Interviewer: The target is uL23, a protein of the large ribosomal subunit from Brevibacillus brevis, and the binder is an antibody Fv.

Target sequence: MKSLHDVLKRPVITERTTDMMAEKKYVFEVPLKANKTEIKQAVEKVFGVKVEAVNTVRVPAKPKRYGKYSGYTSEWKKAIVKLTDDSKELAFYEGV

Starting binder: VH: EVQLVQSGAEVKKPGESLKISCKGSGYSFTSYSIGWVRQMPGKGLEWMGMIRPKNSKTYYSEKFKVQVTISADKSISTAYLQWSSLKASDTAMYYCARLNLKQMGTMDYWGQGTLVTVSS VL: DIVMTQTPLSLSVTPGQPASISCRSSQSLRLFPYIYLLHWYLQKPGQSPQLLIYEASNRFSGVPDRFSGSGSGTDFTLKISRVEAEDVGVYYCMQSVKSPRTFGQGTKVEIK

Here is the predicted structure of the unmutated complex.
Amino acid sequence: MKSLHDVLKRPVITERTTDMMAEKKYVFEVPLKANKTEIKQAVEKVFGVKVEAVNTVRVPAKPKRYGKYSGYTSEWKKAIVKLTDDSKELAFYEGV
Amino acid sequence: EVQLVQSGAEVKKPGESLKISCKGSGYSFTSYSIGWVRQMPGKGLEWMGMIRPKNSKTYYSEKFKVQVTISADKSISTAYLQWSSLKASDTAMYYCARLNLKQMGTMDYWGQGTLVTVSS
Amino acid sequence: DIVMTQTPLSLSVTPGQPASISCRSSQSLRLFPYIYLLHWYLQKPGQSPQLLIYEASNRFSGVPDRFSGSGSGTDFTLKISRVEAEDVGVYYCMQSVKSPRTFGQGTKVEIK
């Protein structure tokens, strides 16, 4: 892992993850090799917040189709990050 | 299709109250936030704040947070912008817009605007 | 607040010629490796603003391919490859990295 900025690949935004924001829980795509400590450090550094807990979930490869191509999506990891109750919300997620 | 329809133009005197509306249709109203944008005559766009209709949580730009109240009634798919005591400096066009977090918090569909004129 | 500065503030273009609008932010608009939270809107005369470009370079649905966005960090550009009469209006950049959302001052594009 070369940079904490590289740990948080993108936000994961669905109806369910949007609901989780009310509990100060945020979901990100992270590298498969990323551990909870690296993810916590990245979120705290990038957003200037305090993290209470990190949970990770591997999302398995899925069949994909269309065009002349058939294969699988890549396996990826999501991180569910709970901020402390006294932390501010992530500014990017305001109004979700 | 997605539509945001705002209430009609208002002509008011200083000190009067006002509540303008923004009704959403053609989508799941509670799945998106509604933002408010001010445009003073001949000027650019200013972000005022927003509401998440699902839980009524509001976010205000510091400039506006004591000047206006943002609310919603999700049962009729409507958001509101409200003043308790208008000033001449509140004369402006007011837009509502739907926020799309999947496009990183853009305002993808806008109401037609409500012109508010406050004069003695 | 993140300050967004547009140049030029006014632009007069011969029909069919290219146009270029610059937007500079006071802070980086990068929160994720390949995502810049910079968006472009057009307000045509007498109309509401409309979304043109989101995340610096993605055209919104229905936006002609003569519009393109580029840039990174603090410097962003909107280009119109061949200006048409329907492209007149005021163009705004906006950032969604930090609260509050902020717009540039606008760039008025006219046909000369």

What is the site like?

Designer: It combines the target's early helices, strand and loop with its C-terminal tail, mixing hydrophobic and charged side chains. All structures and outcomes here are computed, and none is confirmed by experiment. Binder residues carry HC or LC for heavy or light chain, numbered sequentially along each; unprefixed residues are the target's.

Interviewer: HC Ser33 and HC Arg52 hydrogen-bond to the backbone of Gly95 and Val96, respectively. What would you expect from HC Ser33→Met + HC Arg52→His?

Designer: Expect roughly unchanged binding. Both bonds go and the pose shifts. HC Met33 rests against Tyr93, whose backbone bonds to LC Arg101, perhaps compensating.

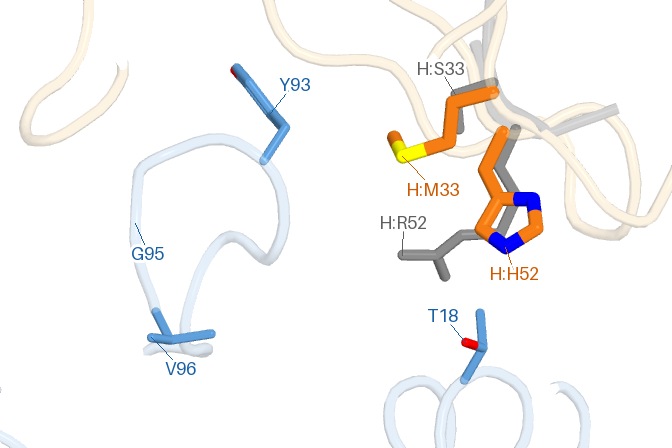
HC Ser33→Met + HC Arg52→His near Thr18, Tyr93, Gly95 and Val96, with old side chains gray, new ones orange and target residues blue. Dashes in these pictures mark polar contacts in a single prediction; the description keeps to bonds found in a majority of the models.

Interviewer: HC Ser31, in CDR-H1, grazes Glu15. Is HC Ser31→His harmful or helpful?

Designer: Neither, by prediction. Histidine meets Glu15 and hydrogen-bonds to it, but that may only repay the cost of displacing water.

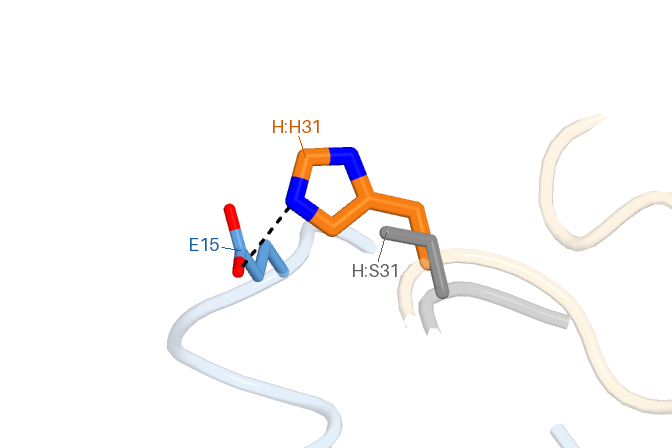
HC Ser31→His beside Glu15.

Interviewer: Were the binder to carry HC Arg52→Thr, replacing the arginine that holds Val96, how would it fare?

Designer: Likely on par with the running best, still the starting design. Threonine bonds to the Gly95 backbone instead, apparently trading one hold on the tail for another.

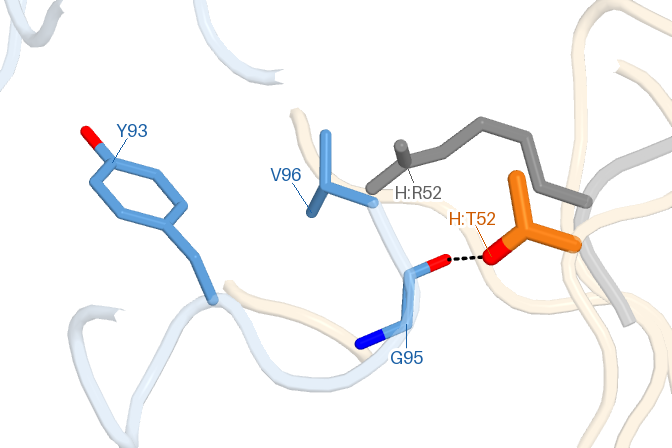
HC Arg52→Thr near Tyr93, Gly95 and Val96.

Interviewer: In CDR-L1, LC Phe32 lies against Leu8 through Pro11, Phe28 and Phe47, while LC Pro33 touches Lys9. What would you expect from LC Phe32→Gly + LC Pro33→Lys?

Designer: Expect little change in binding. Glycine gives up nearly all that packing, but LC Lys33 forms a main-chain bond with His5 and LC Leu31 reaches Pro11. Losses and gains may cancel.

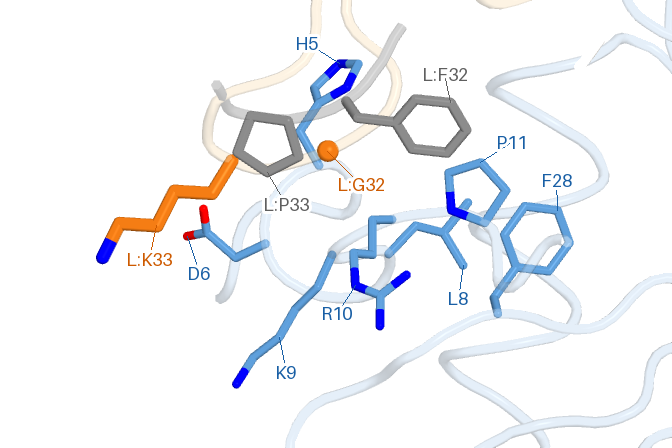
LC Phe32→Gly + LC Pro33→Lys near His5, Leu8, Lys9, Pro11 and Phe28.

Interviewer: HC Ser31 only brushes Glu15, as LC Arg30 does His5. Is HC Ser31→Phe + LC Arg30→Gln harmful or helpful?

Designer: Neither, as modelled. The ring leans on Glu15, while the glutamine finds no lasting partner. HC Ser33 loses Gly95, possibly offsetting the added packing.

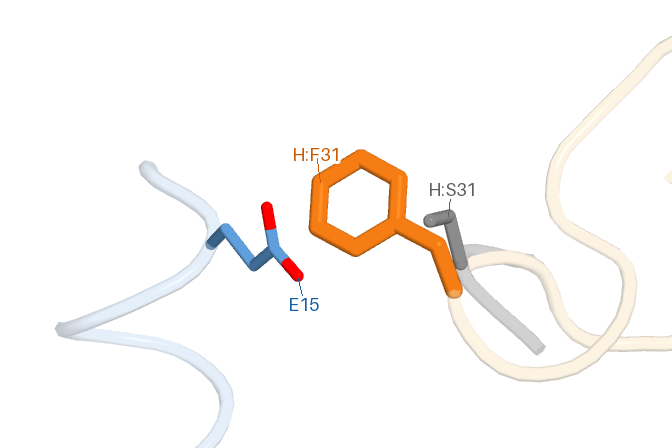
HC Ser31→Phe beside Glu15.

Interviewer: Take LC Arg30 again, skimming His5, and LC Pro33, against Lys9. How would LC Arg30→Ser + LC Pro33→Lys fare?

Designer: It is predicted to do better, and becomes the running best. The LC Ser30 backbone bonds to His5. LC Lys33 makes main-chain hydrogen bonds with Leu8 and Lys9, and LC Tyr34 does so with Lys9. Proline has a constrained backbone and no amide hydrogen, so replacing it plausibly lets the loop pair with the target's strand, though this variant cannot separate the mutations.

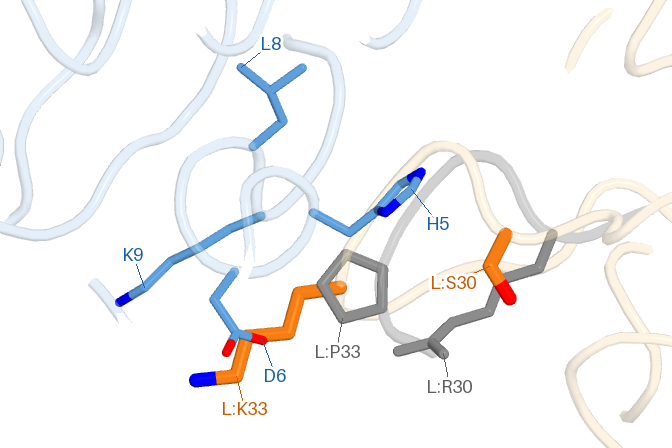
LC Arg30→Ser + LC Pro33→Lys near His5, Asp6, Leu8 and Lys9.

Interviewer: HC Met104, in CDR-H3, now touches Pro11, Ile13 and Phe92. What would you expect from HC Met104→Val?

Designer: Expect about the same binding. Valine keeps Ile13 and picks up Val96, while HC Leu101 loses both. The hydrophobic contacts seem merely redistributed.

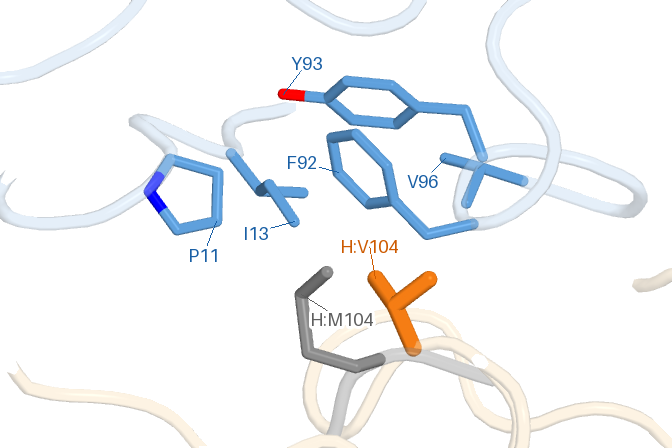
HC Met104→Val among Pro11, Ile13, Phe92 and Val96.

Interviewer: HC Leu101 sits against Ile13, Thr18 and Val96. Is HC Leu101→Tyr harmful or helpful?

Designer: Helpful, the predictions suggest, and it is carried forward. Tyrosine keeps those partners and adds Thr14 and Glu15. HC Arg52 gains bonds to the backbone of Tyr93 and Glu94, although HC Ser33 loses its bond to Gly95. A large ring with a polar tip probably suits this patch, where hydrophobic and polar residues meet.

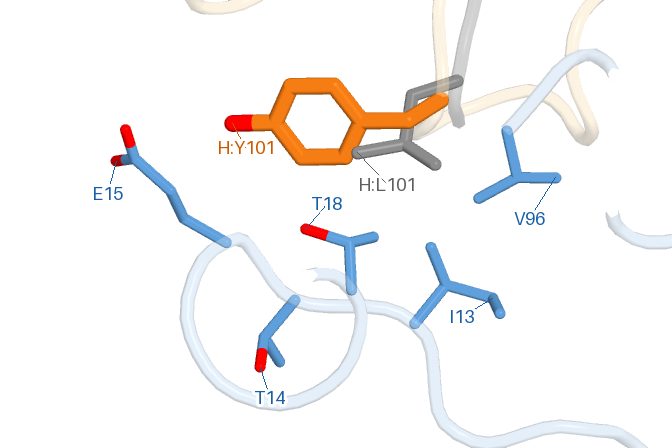
HC Leu101→Tyr among Ile13, Thr14, Glu15, Thr18 and Val96.

Interviewer: LC Lys33 now pairs with the backbone of His5, Leu8 and Lys9, and touches Asp6 and Lys9. Were the binder to carry LC Lys33→Leu, how would it fare?

Designer: Likely level with the running best. Leucine retains the main-chain bonds to Leu8 and Lys9, suggesting that the backbone matters more here than the positive charge.

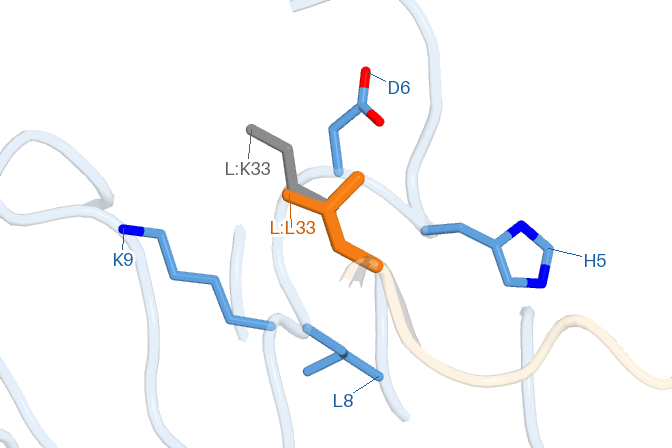
LC Lys33→Leu near His5, Asp6, Leu8 and Lys9.

Interviewer: HC Tyr101 spans Ile13 to Glu15, Thr18 and Val96, and the LC Ser30 backbone bonds to His5. What would you expect from HC Tyr101→Leu + LC Ser30→Gln?

Designer: Expect much weaker binding. Leucine leaves Thr14, Glu15 and Thr18 for Met21, Phe92 and Tyr93, and a bond from HC Ser31 to Glu15 disappears. Glutamine touches His5 without bonding. Since tyrosine alone outranks leucine, its removal probably contributes, but the glutamine may also cost something.

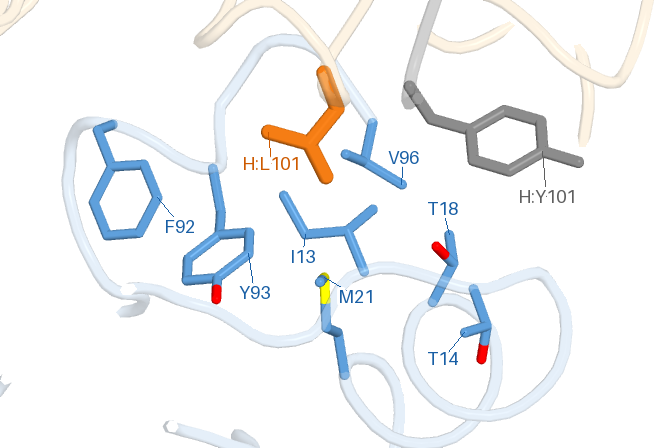
HC Tyr101→Leu among Ile13, Thr14, Thr18, Met21, Phe92 and Tyr93.

Interviewer: LC Leu31 nestles against Phe47 and Phe92, and LC Lys33 pairs with His5, Leu8 and Lys9. Is LC Leu31→Trp + LC Lys33→His harmful or helpful?

Designer: Very harmful, by prediction. Tryptophan lies on Pro11, Ile13 and Phe92, while histidine holds only His5. The strand pairing at that position is gone and the pose shifts. The bulky indole may displace the loop, but neither mutation is seen alone.

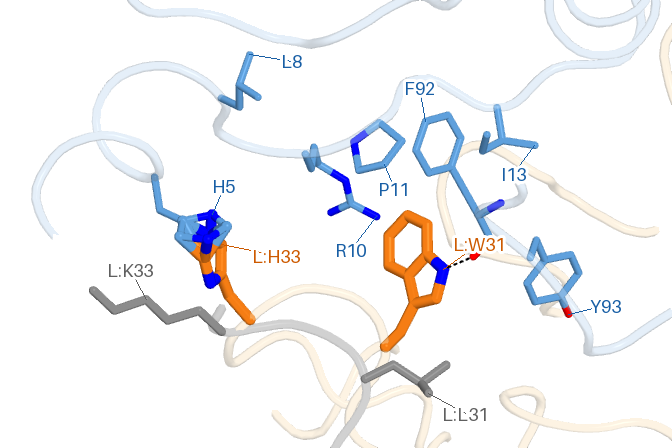
LC Leu31→Trp + LC Lys33→His near His5, Pro11, Ile13 and Phe92, with the old binder laid onto the new pose.

Interviewer: LC Tyr34 pairs with Lys9 and touches Arg10, while HC Tyr101 covers the patch around Thr14. How would HC Tyr101→Asn + LC Tyr34→His fare?

Designer: Far worse than the running best, as computed. Asparagine keeps only Ile13 and Val96, histidine makes no stable contact, and LC Lys33 loses its bond to Lys9. Loosening both loops at once could explain the size of the drop.

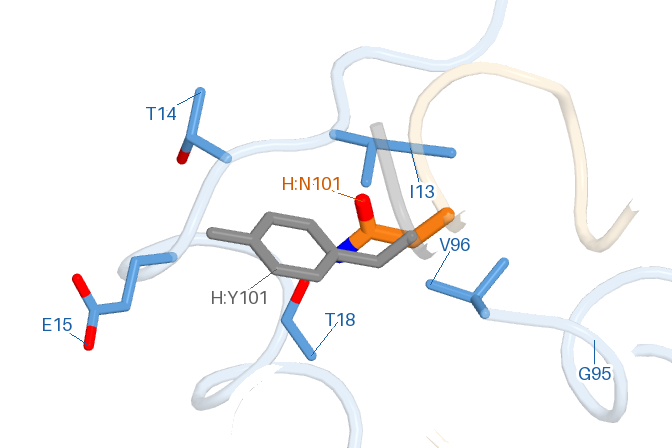
HC Tyr101→Asn among Ile13, Thr14, Glu15, Thr18 and Val96.

Interviewer: LC Ser30 bonds to His5 through its backbone. What would you expect from LC Ser30→Asn?

Designer: Expect essentially unchanged binding. Asparagine makes the same bond, which presumably does not need serine's side chain.

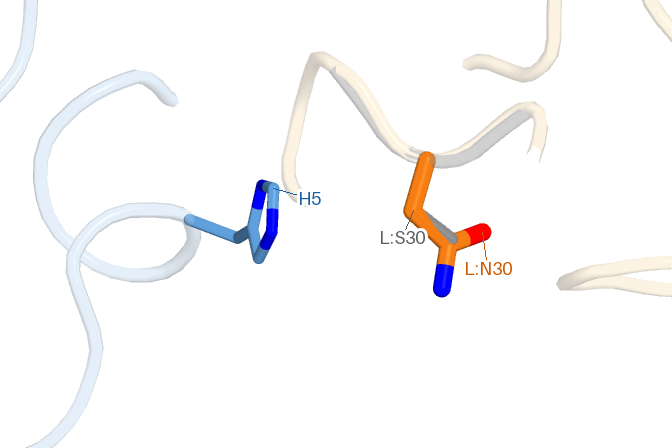
LC Ser30→Asn beside His5.

Interviewer: LC Phe32 now contacts Leu8 through Pro11, Phe28, Phe47 and Phe92. Is LC Phe32→Ile harmful or helpful?

Designer: Neither, the predictions suggest. Isoleucine still reaches Leu8, Arg10, Phe28 and Phe47. LC Lys33 trades its main-chain bonds with His5 and Leu8 for a salt bridge to Asp6. The aromatic ring appears dispensable.

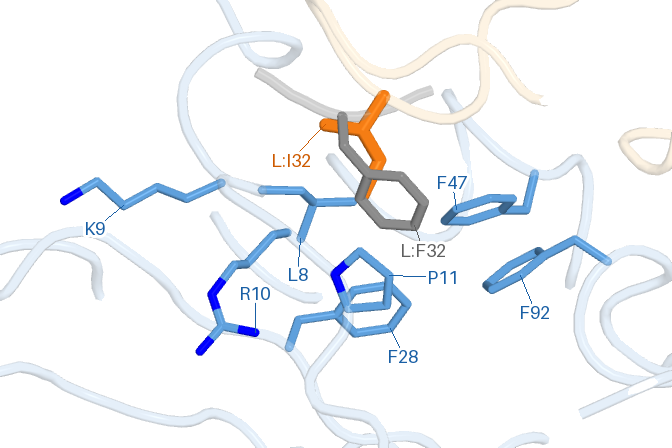
LC Phe32→Ile among Leu8, Arg10, Phe28, Phe47 and Phe92.

Interviewer: Were the binder to carry LC Phe32→Met in that same pocket, how would it fare?

Designer: Likely on par with the running best. Methionine covers Leu8 through Pro11 and Phe28. LC Lys33 loses its main-chain bonds but again gains the Asp6 salt bridge. That may compensate, though the contacts do not fully explain the tolerance.

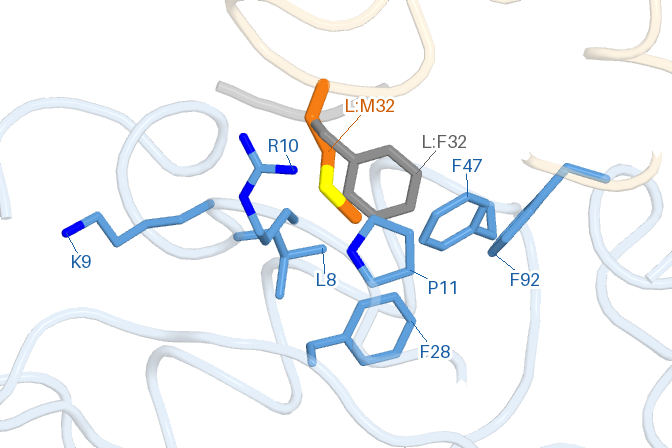
LC Phe32→Met among Leu8, Lys9, Arg10, Pro11 and Phe28.

Interviewer: LC Ser30 bonds to His5, and LC Tyr34 lies along Lys9 and Arg10. What would you expect from LC Ser30→Arg + LC Tyr34→Leu?

Designer: Expect stronger binding, probably, and both mutations join the running best. Arginine, the starting residue, now rests against His5. Leucine keeps the packing and main-chain bond with Lys9 but lets go of Arg10. These contacts offer no clear reason for the gain, and neither mutation can take the credit alone.

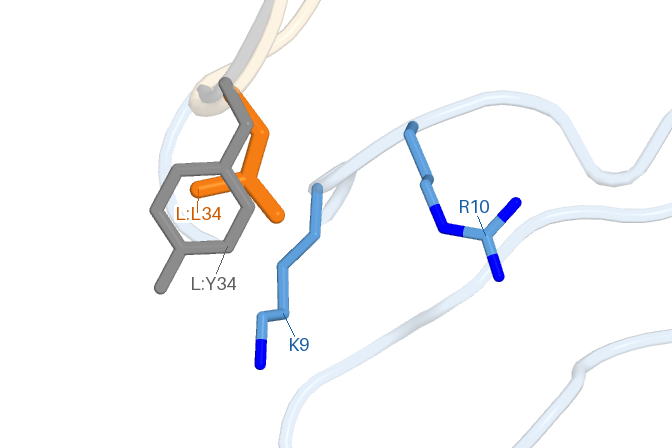
LC Tyr34→Leu beside Lys9 and Arg10.

Interviewer: LC Leu31 touches Phe47 and Phe92, and its backbone bonds to His5. LC Ser99, in CDR-L3, hydrogen-bonds to Glu94. Is LC Leu31→Lys + LC Ser99→Tyr harmful or helpful?

Designer: Harmful, as modelled. Lysine keeps Phe47 but leaves Phe92 and His5, bonding to the Val46 backbone. Tyrosine touches Ala91 and forfeits the Glu94 bond. A charge beside aromatic residues, the lost bonds, or both could be responsible.

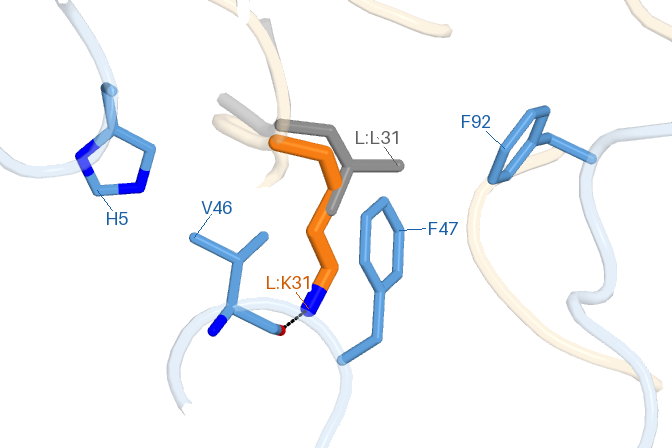
LC Leu31→Lys near His5, Val46, Phe47 and Phe92.

Interviewer: LC Lys33 still pairs with the backbone of His5, Leu8 and Lys9. Were the binder to carry LC Lys33→Pro, how would it fare?

Designer: Likely worse than the running best. Proline touches His5 and Lys9 but makes no main-chain bonds. LC Leu34 also loses Lys9, and LC Ile35 loses Pro11. Since leucine is tolerated at LC position 33, proline's backbone is the probable cause, disturbing its neighbours too.

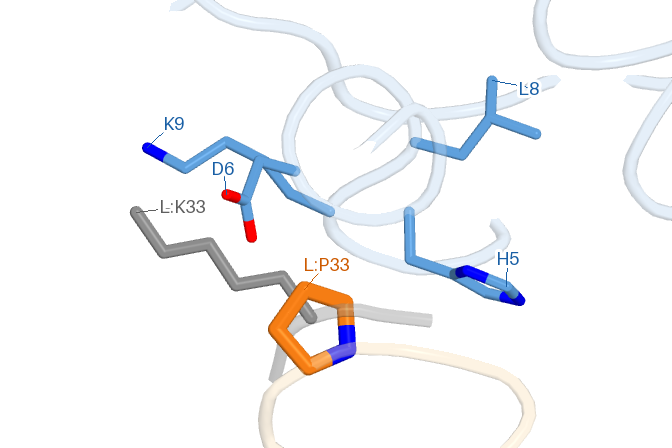
LC Lys33→Pro near His5, Asp6, Leu8 and Lys9.

Interviewer: Which design is best overall?

Designer: The one carrying HC Leu101→Tyr + LC Pro33→Lys + LC Tyr34→Leu, with LC Arg30 as at the start. It is predicted to bind far better than the starting design, and its interface is modelled with confidence.

Final sequence: VH: EVQLVQSGAEVKKPGESLKISCKGSGYSFTSYSIGWVRQMPGKGLEWMGMIRPKNSKTYYSEKFKVQVTISADKSISTAYLQWSSLKASDTAMYYCARLNYKQMGTMDYWGQGTLVTVSS VL: DIVMTQTPLSLSVTPGQPASISCRSSQSLRLFKLIYLLHWYLQKPGQSPQLLIYEASNRFSGVPDRFSGSGSGTDFTLKISRVEAEDVGVYYCMQSVKSPRTFGQGTKVEIK

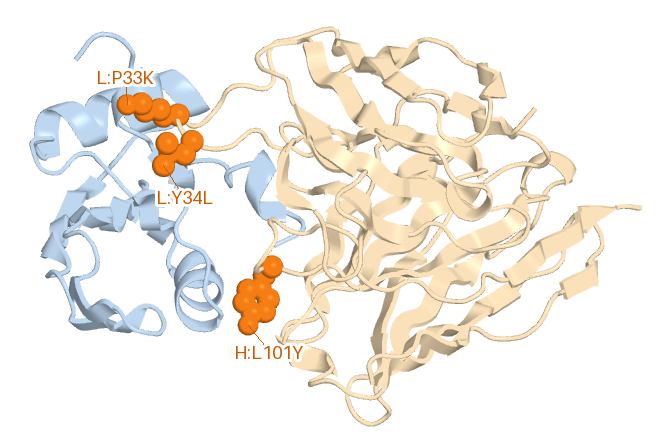
The whole final complex, with the target pale blue, the binder pale orange and side chains that differ from the start as orange spheres.

Interviewer: What does this target want from a binder?

Designer: The predictions favor tyrosine at HC position 101, bridging Ile13, Thr14, Glu15, Thr18 and Val96. They also favor a CDR-L1 backbone free to pair with the strand at Lys9, with lysine or leucine at LC position 33. Leucine at LC position 34 is favored together with arginine at LC position 30.

Around these, the best design keeps hydrophobic LC Leu31 against Phe47 and Phe92, and small, polar LC Ser99 at Glu94. HC Lys54 and HC Lys57 form salt bridges with Asp19 and Glu89, though no variant probes them. There is latitude at HC positions 31, 52 and 104, and LC position 32 accepts other hydrophobic side chains.

The predictions argue most directly against proline at LC position 33. They also disfavor leucine or asparagine at HC position 101 and tryptophan or lysine at LC position 31, although, apart from the leucine, that evidence comes only from paired mutations.